# Designing a nanobody against a MarR family regulator

The target is a MarR family transcriptional regulator from Rhodospirillales, possibly just one domain of it.

Target sequence: MFGVEDEATEAAVRAYVKLMRASHAVLARTQARLAAAGLTHVQLGVLEALLHLGPLTQRDLTRKLLTSPGNLTDVIDKLARRGLVERVQCPEDRRSVRVVLTADGRRFIEELFPRHAGDIAAAMGGLDGKDLAALDALLRRLGLAAAGD

Starting nanobody, numbered sequentially along the chain: QVQLQESGGGLVQAGGSLRLSCAASGRTSSLYAMGWFRQAPGKEREFVATISLISGYTYYTDSVKGRFTISRDNAKNTVYLQMNSLKPDDTAVYYCAAEDPLGYLLRSQGSYDYWGQGTQVTVSS

The two are predicted to dock like this:
Amino acid sequence: MFGVEDEATEAAVRAYVKLMRASHAVLARTQARLAAAGLTHVQLGVLEALLHLGPLTQRDLTRKLLTSPGNLTDVIDKLARRGLVERVQCPEDRRSVRVVLTADGRRFIEELFPRHAGDIAAAMGGLDGKDLAALDALLRRLGLAAAGD
Amino acid sequence: QVQLQESGGGLVQAGGSLRLSCAASGRTSSLYAMGWFRQAPGKEREFVATISLISGYTYYTDSVKGRFTISRDNAKNTVYLQMNSLKPDDTAVYYCAAEDPLGYLLRSQGSYDYWGQGTQVTVSS
């Protein structure tokens, strides 16, 4: 590798490149259904987080998604214009605003998610159950270490 | 890093009630959710209920809706499962579980990194 002489550094770089390229390939294989539903992957991520965790602030969503959307405010605004989410002021702290699923938003993601999960399973189908479990464990260790926990 | 301790299991007649508790200790400030799973003899562990430690939002498996209530006391780092109208089919070892920041499929046991030792619930007919 150009300018990389240390075996540990070279191994890290090789793994990083494969992580990035495999991620992009899996996202590409799951794009069609989301595009048909009028969603980006980031928009889907917001809906999934709200479905599973309930109401969250934008700060919570940013932290939970571990992505770098350029403007999460814009993502939430677009979902709100579609009637899928809304912003609600916290009764205990009027400076705290939470994003919540609307009734329509909940129904929308509850119908979409099982089908999307099927697309993910197909995209991940090059790995058997043992390999998926091993990958899951490695990604958990990596993600927790990189996030500083 | 996080330890979970269940309590409150026991033997109860059908139609009766039990309240399970799960106390979390250690580095609990990073936890996003806690929940309950159960495993009957010869069966796989299955999801029962979960609560978001951030929002208080709750989810239940269909077979326990209306009968079980999950709640939290963040000051004590404790989650409770109030089980009413118990049925023999509820007989199982009940496990408390806690989710780290990377998990969000709260109905999947694979999303939970921390587990208790389990507490037995036996419902006699």
């Amino acid at each position: 590798m150009f300018g990389v002489e240390d075996e540990a550094t070279e191994a890290a770089v090789r793994a990083y490149v494969k992580l990035m390229r495999a991620s992009h390939a899996v996202l590409a294989r799951t794009q069609a259904r989301l595009a048909a539903a009028g969603l980006t992957h980031v928009q889907l991520g917001v809906l999934e987080a709200l479905l599973h965790l309930g109401p969250l602030t934008q700060r919570d969503l940013t932290r939970k998604l571990l992505t770098s959307p350029g403007n999460l405010t814009d993502v939430i605004d677009k979902l709100a214009r579609r009637g899928l989410v809304e912003r609600v002021q916290c009764p205990e702290d009027r400076r705290s605003v939470r994003v919540v699923l609307t009734a329509d938003g909940r129904r929308f993601i509850e119908e979409l998610f099982p089908r999307h999960a099927g697309d993910i399973a197909a995209a991940m189908g090059g790995l058997d159950g043992k390999d998926l479990a091993a990958l899951d464990a490695l990604l958990r260790r990596l993600g927790l270490a990189a996030a500083g926990d | 890093q996080v330890q979970l301790q269940e309590s409150g299991g026991g033997l109860v007649q059908a139609g009766g009630s039990l309240r399970l508790s799960c106390a979390a200790s250690g580095r609990t400030s990073s936890l996003y959710a806690m929940g309950w799973f159960r495993q009957a003899p010869g069966k796989e562990r299955e999801f029962v209920a979960t609560i978001s430690l951030i929002s208080g939002y709750t989810y239940y498996t269909d077979s326990v809706k209306g009968r079980f209530t999950i709640s939290r006391d963040n000051a004590k780092n404790t989650v409770y499962l109030q089980m009413n109208s118990l049925k023999p089919d509820d007989t199982a070892v009940y496990y408390c579980a806690a989710e780290d920041p990377l998990g969000y499929l709260l109905r999947s046991q694979g999303s939970y990194d921390y587990w208790g030792q389990g507490t037995q619930v036996t419902v006699s007919s």

Nothing was measured in a lab: every structure and outcome below is a computed prediction.

## 1. Position 55

Given S to T at binder position 55, in CDR2, the model expected diminished binding. Threonine kept the hydroxyl and added a methyl group, but neither design had a dependable pose from which to explain the loss.

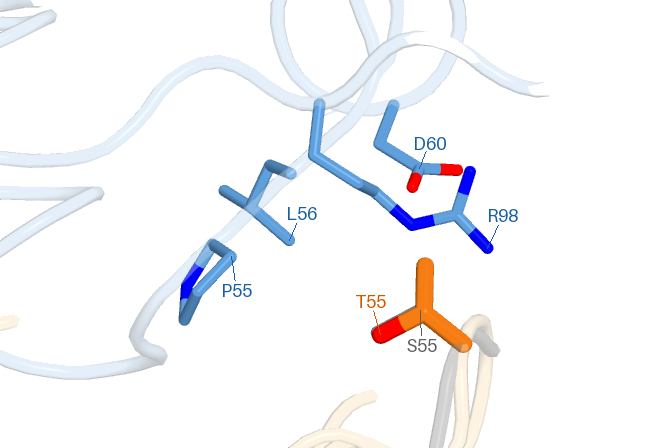
S to T at position 55 near target P55, L56, D60 and R98, with the old binder overlaid on the new pose (old side chain gray, new orange, target blue). These views use one predicted model apiece and draw its polar contacts as dashes; only those that persist from model to model count as bonds in the text.

## 2. Position 52

S to M at position 52, also in CDR2, likely made a poorer binder than the starting design. A small polar side chain became long and hydrophobic, and the binder's placement stayed uncertain.

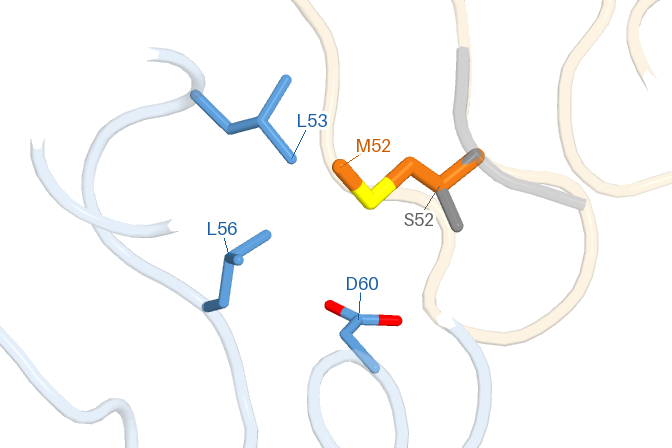
S to M at position 52 near target L53, L56 and D60, with the old binder overlaid on the new pose.

## 3. Position 103

For the variant with G to Q at position 103, in CDR3, predicted binding was weaker. Replacing glycine restricts a loop's backbone, but no reliable pose showed whether that mattered.

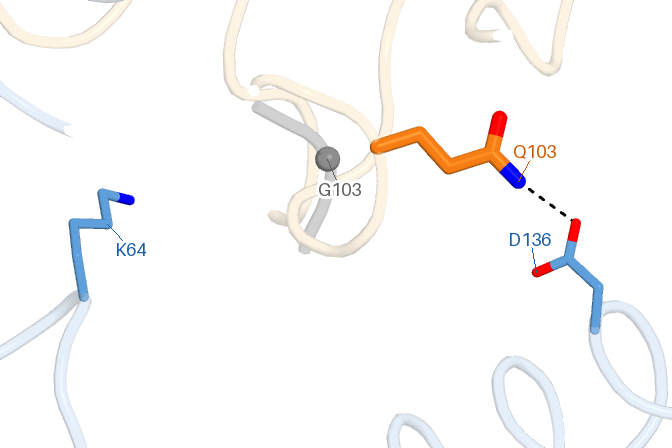
G to Q at position 103, with target K64 and D136.

## 4. Positions 52 and 104

Given S to L at position 52 and Y to V at position 104, expected binding fell. Both edits traded a hydroxyl-bearing side chain for an aliphatic one, and their effects could not be separated. The pose remained unresolved.

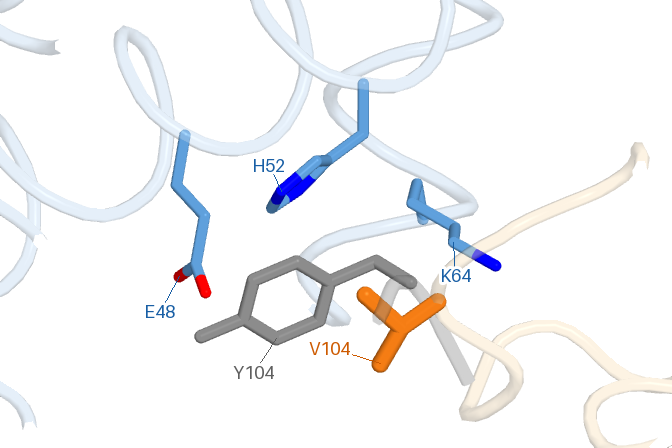
Y to V at position 104, with target E48, H52 and K64.

## 5. Position 52

S to W at position 52 likely gave a poorer binder. The large indole ring brought no trustworthy pose either.

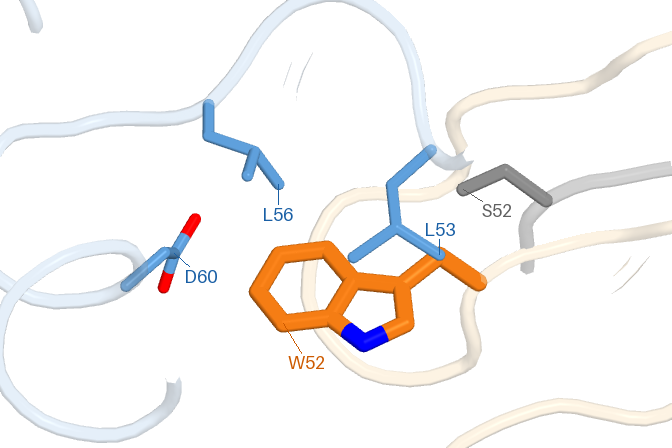
S to W at position 52, with target L53, L56 and D60.

## 6. Position 52

With S to I at position 52, predicted binding was again weaker and the pose uncertain. Every larger, hydrophobic replacement had fared worse, suggesting a need for serine's small size or hydroxyl. The starting design remained the best so far.

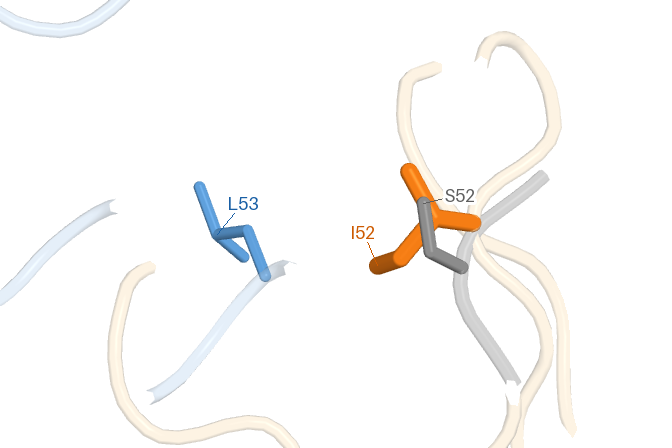
S to I at position 52, with target L53.

## 7. Positions 54 and 106

Given I to P at position 54 and L to I at position 106, the model expected improved binding. A credible pose emerged. In CDR2, P54 lay against target L56 and D60, and its backbone hydrogen-bonded to target R98. In CDR3, I106 only grazed target H52. Proline may have stiffened its loop in a useful shape, though neither edit was tested alone. Both were kept.

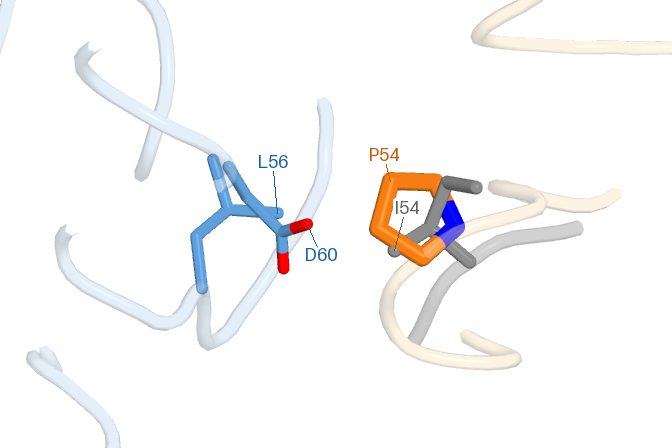
I to P at position 54, with target L56 and D60.

## 8. Positions 55 and 99

S to W at position 55 with E to Y at position 99 likely made a far poorer binder than the best design so far. Binder S55 had hydrogen-bonded to the target's L53 backbone and touched its G54 and P55, while binder E99 had formed a salt bridge with target K64. The pose became unreliable, perhaps through crowding at 55, the lost charge at 99, or both.

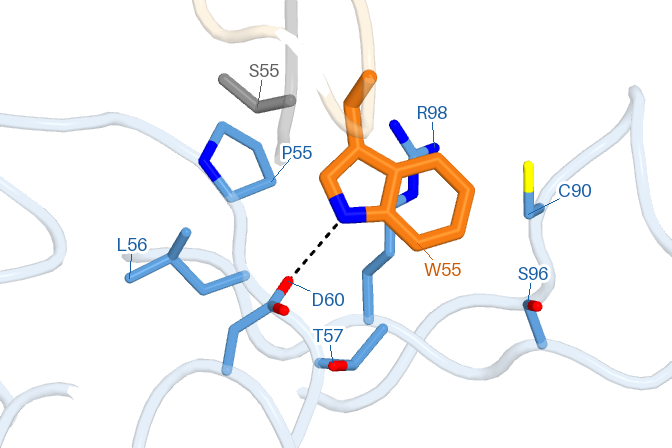
S to W at position 55, with target P55, L56, D60 and R98 among the residues drawn.

## 9. Position 107

For R to Y at position 107, in CDR3, expected binding was on par with the best design so far. Neither side chain made a persistent target contact, and arginine stayed.

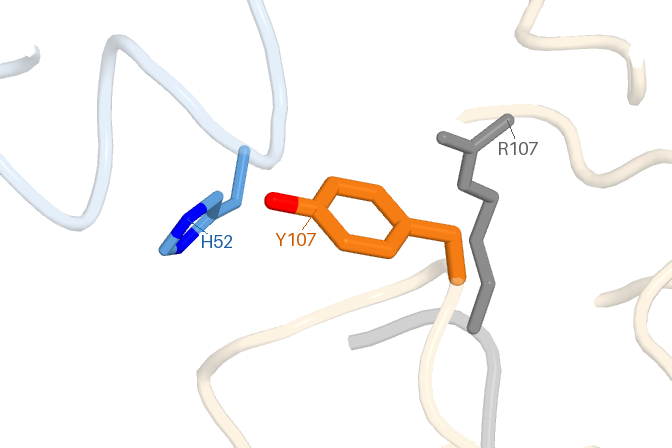
R to Y at position 107, with target H52.

## 10. Position 102

Given L to F at position 102, in CDR3, predicted binding improved. Leucine had rested on target G143 and L144; phenylalanine held both and also reached target L66. The ring probably covered this hydrophobic patch more fully, and the edit was carried forward.

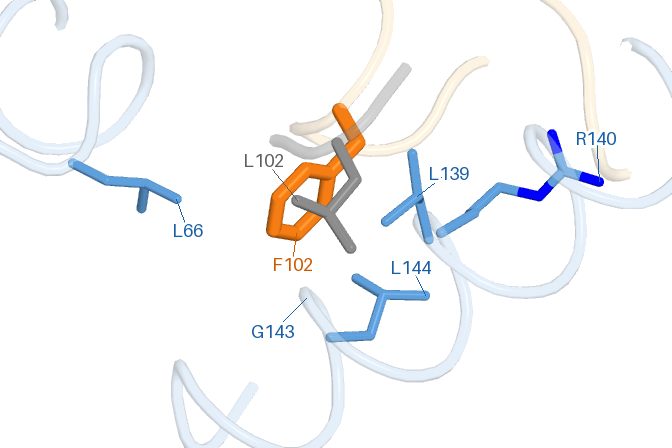
L to F at position 102, with target L66, L139, R140, G143 and L144.

## 11. Positions 52 and 57

S to L at position 52 with Y to G at position 57 likely gave a much poorer binder. Binder S52 had touched target L53 and hydrogen-bonded to its backbone, and binder Y57 had covered target G54 and P55. Leucine lacks the hydroxyl and glycine the ring, so either edit might explain why the model could no longer place the binder reliably.

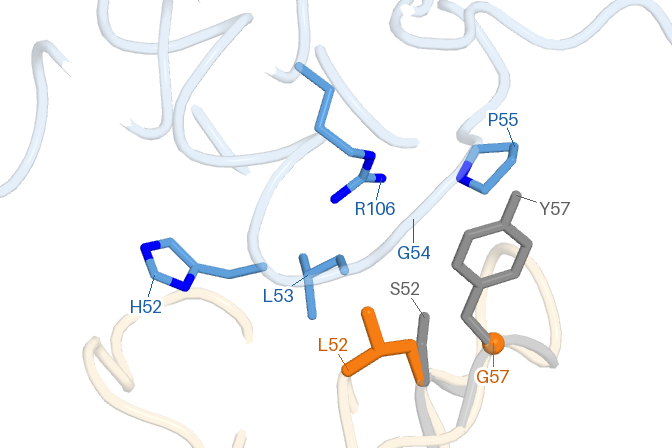
S to L at position 52 and Y to G at position 57, overlaid on the earlier pose, with target H52, L53, G54, P55 and R106.

## 12. Position 107

With R to Y at position 107, now alongside binder F102, predicted binding was weaker than that of the best design so far. The position still made no lasting contact. Elsewhere, binder P101 lost target L144, binder Y104 moved from target H52 to F113, and binder S111 gained a backbone hydrogen bond to target R140. The effect was presumably indirect: a once neutral edit need not stay neutral as its loop changes.

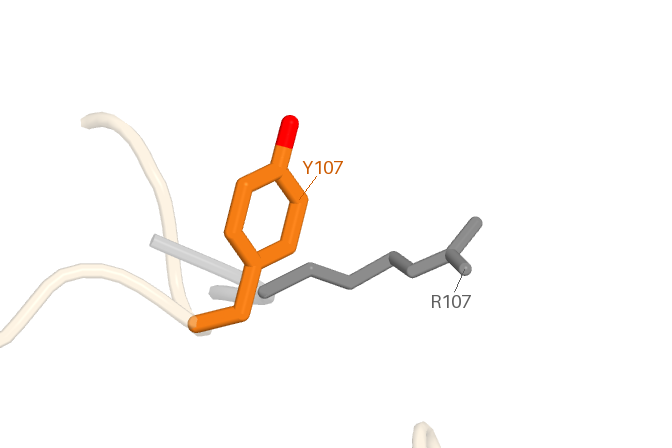
R to Y at position 107, with no target residue close enough to draw.

## 13. Positions 101 and 105

Given P to L at position 101 and L to Y at position 105, both in CDR3, expected binding improved. Residue 101 kept its backbone hydrogen bond to target K64, while its packing shifted from target L144 to K64 and L66. Residue 105 stayed against target F113 and exchanged packing against target H52 for a backbone hydrogen bond to it.

Binder E99 and the I106 backbone also gained hydrogen bonds to target H52, whereas E99 and D100 lost their bonds to target K64 and Y104 stopped packing against H52. The loop seemed to have resettled around the histidine. Both edits were kept, with their separate contributions unknown.

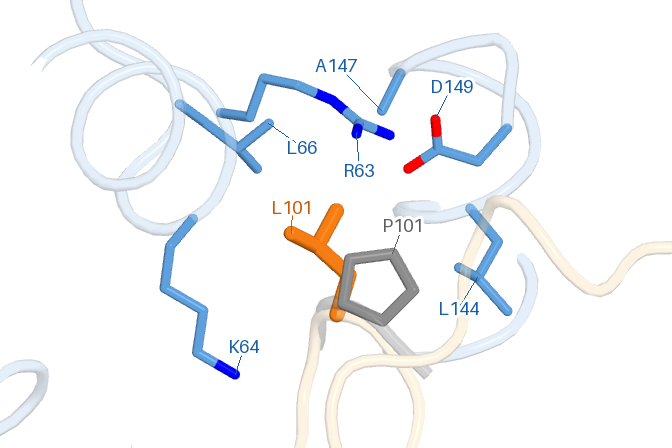
P to L at position 101, with target R63, K64, L66, L144, A147 and D149.

## 14. Positions 54 and 102

P to I at position 54 with F to W at position 102 likely made a far poorer binder. Binder I54 still met target L56, and W102 still met target L66, G143 and L144, so these contacts did not explain the drop. Elsewhere, binder E99 switched from target H52 back to K64, and binder D100 lost its packing against target R140 and L144. A looser CDR2 or an oversized ring may have shifted the fit.

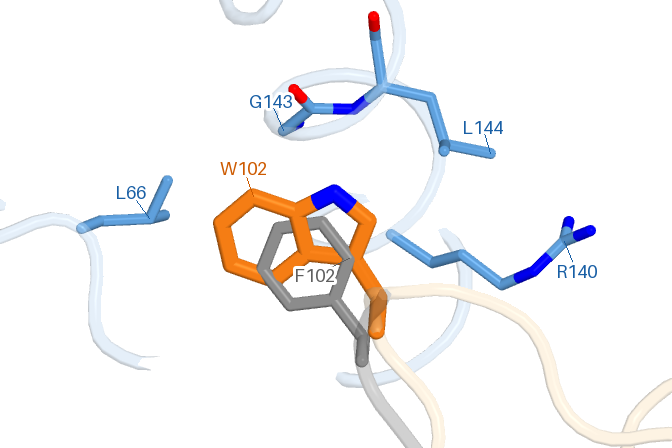
F to W at position 102, with target L66, R140, G143 and L144.

## 15. Positions 105 and 113

For Y to F at position 105 with D to E at position 113, expected binding matched the best design so far. Binder F105 still touched target F113 but lost the backbone hydrogen bond to target H52. Binder E113 preserved the salt bridge to target R140, and binder Y104 gained a hydrogen bond to target E48. Retaining a ring and a negative charge apparently sufficed. Neither edit was kept.

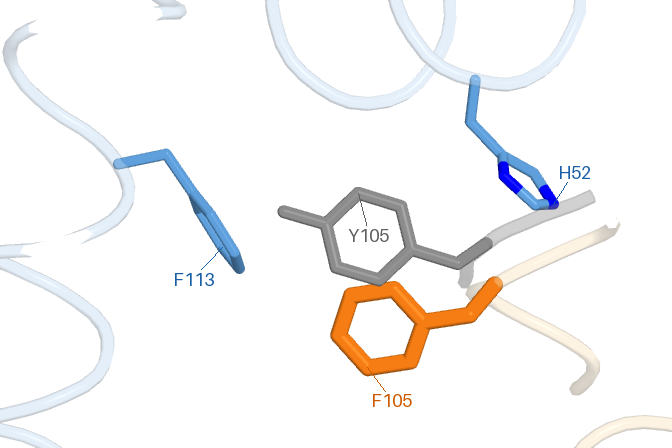
Y to F at position 105, with target H52 and F113.

## 16. Positions 59 and 102

Given Y to I at position 59 and F to Q at position 102, predicted binding was greatly diminished. In CDR2, Y59 had only brushed target residues 51 to 54, and I59 brushed just H52. Binder Q102 lost all steady contact, giving up target L66, G143 and L144, and binder E99 again left target H52 for K64. A polar amide on a hydrophobic patch was the likelier cause, though it was not isolated.

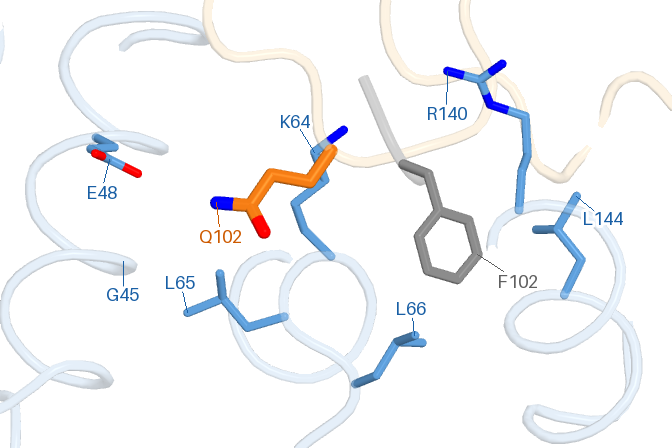
F to Q at position 102, with target L66, R140 and L144 among the residues drawn.

## 17. Position 32

Y to Q at position 32, in CDR1, likely gave a better binder than the best design so far. Tyrosine had touched target L53 and K64; glutamine touched only L53. Binder L101 moved its packing from target K64 and L66 to R63. The binder's S55 backbone gained a hydrogen bond to target R98, while its Y104 backbone lost one to target H52. The slimmer side chain may have let neighbouring loops settle better, and it was kept.

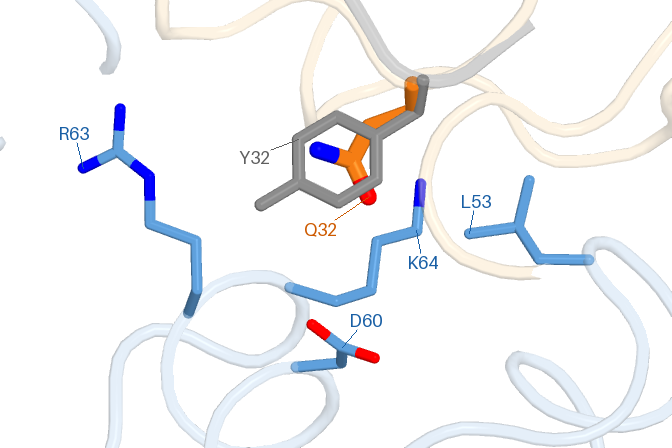
Y to Q at position 32, with target L53, D60, R63 and K64.

## The best design and what the target wants

Variant 17 was the best overall, with a confidently modelled interface and far better predicted binding than the start. It carried Q32, P54, L101, F102, Y105 and I106.

Final sequence: QVQLQESGGGLVQAGGSLRLSCAASGRTSSLQAMGWFRQAPGKEREFVATISLPSGYTYYTDSVKGRFTISRDNAKNTVYLQMNSLKPDDTAVYYCAAEDLFGYYIRSQGSYDYWGQGTQVTVSS

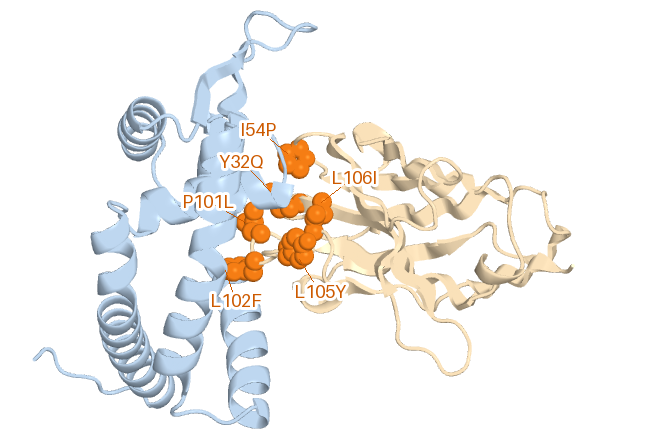
The final complex, with the target pale blue, the binder pale orange and side chains that differ from the start as orange spheres.

In CDR2, the predictions favored small serines at 52 and 55, both hydrogen-bonding to the target's L53 backbone, with proline at 54 against target L56 and tyrosine at 57 against target P55. In CDR1, they preferred glutamine to tyrosine at 32, beside target L53.

In CDR3, they favored phenylalanine at 102 on the patch formed by target L66, G143 and L144, and acidic residues at 100 and 113 paired with target R140, which binder Y114 also hydrogen-bonded. Target H52 was held by binder E99 and the backbones of Y105 and I106, and target K64 by the backbones of binder L101 and G103. Either tyrosine or phenylalanine seemed acceptable at 105.

The predictions disfavored larger side chains at binder positions 52 and 55, glutamine at 103 and, once F102 was present, tyrosine at 107. Tryptophan or glutamine at 102, and losing P54, Y57 or E99, also looked unfavorable, though those edits were only seen in pairs.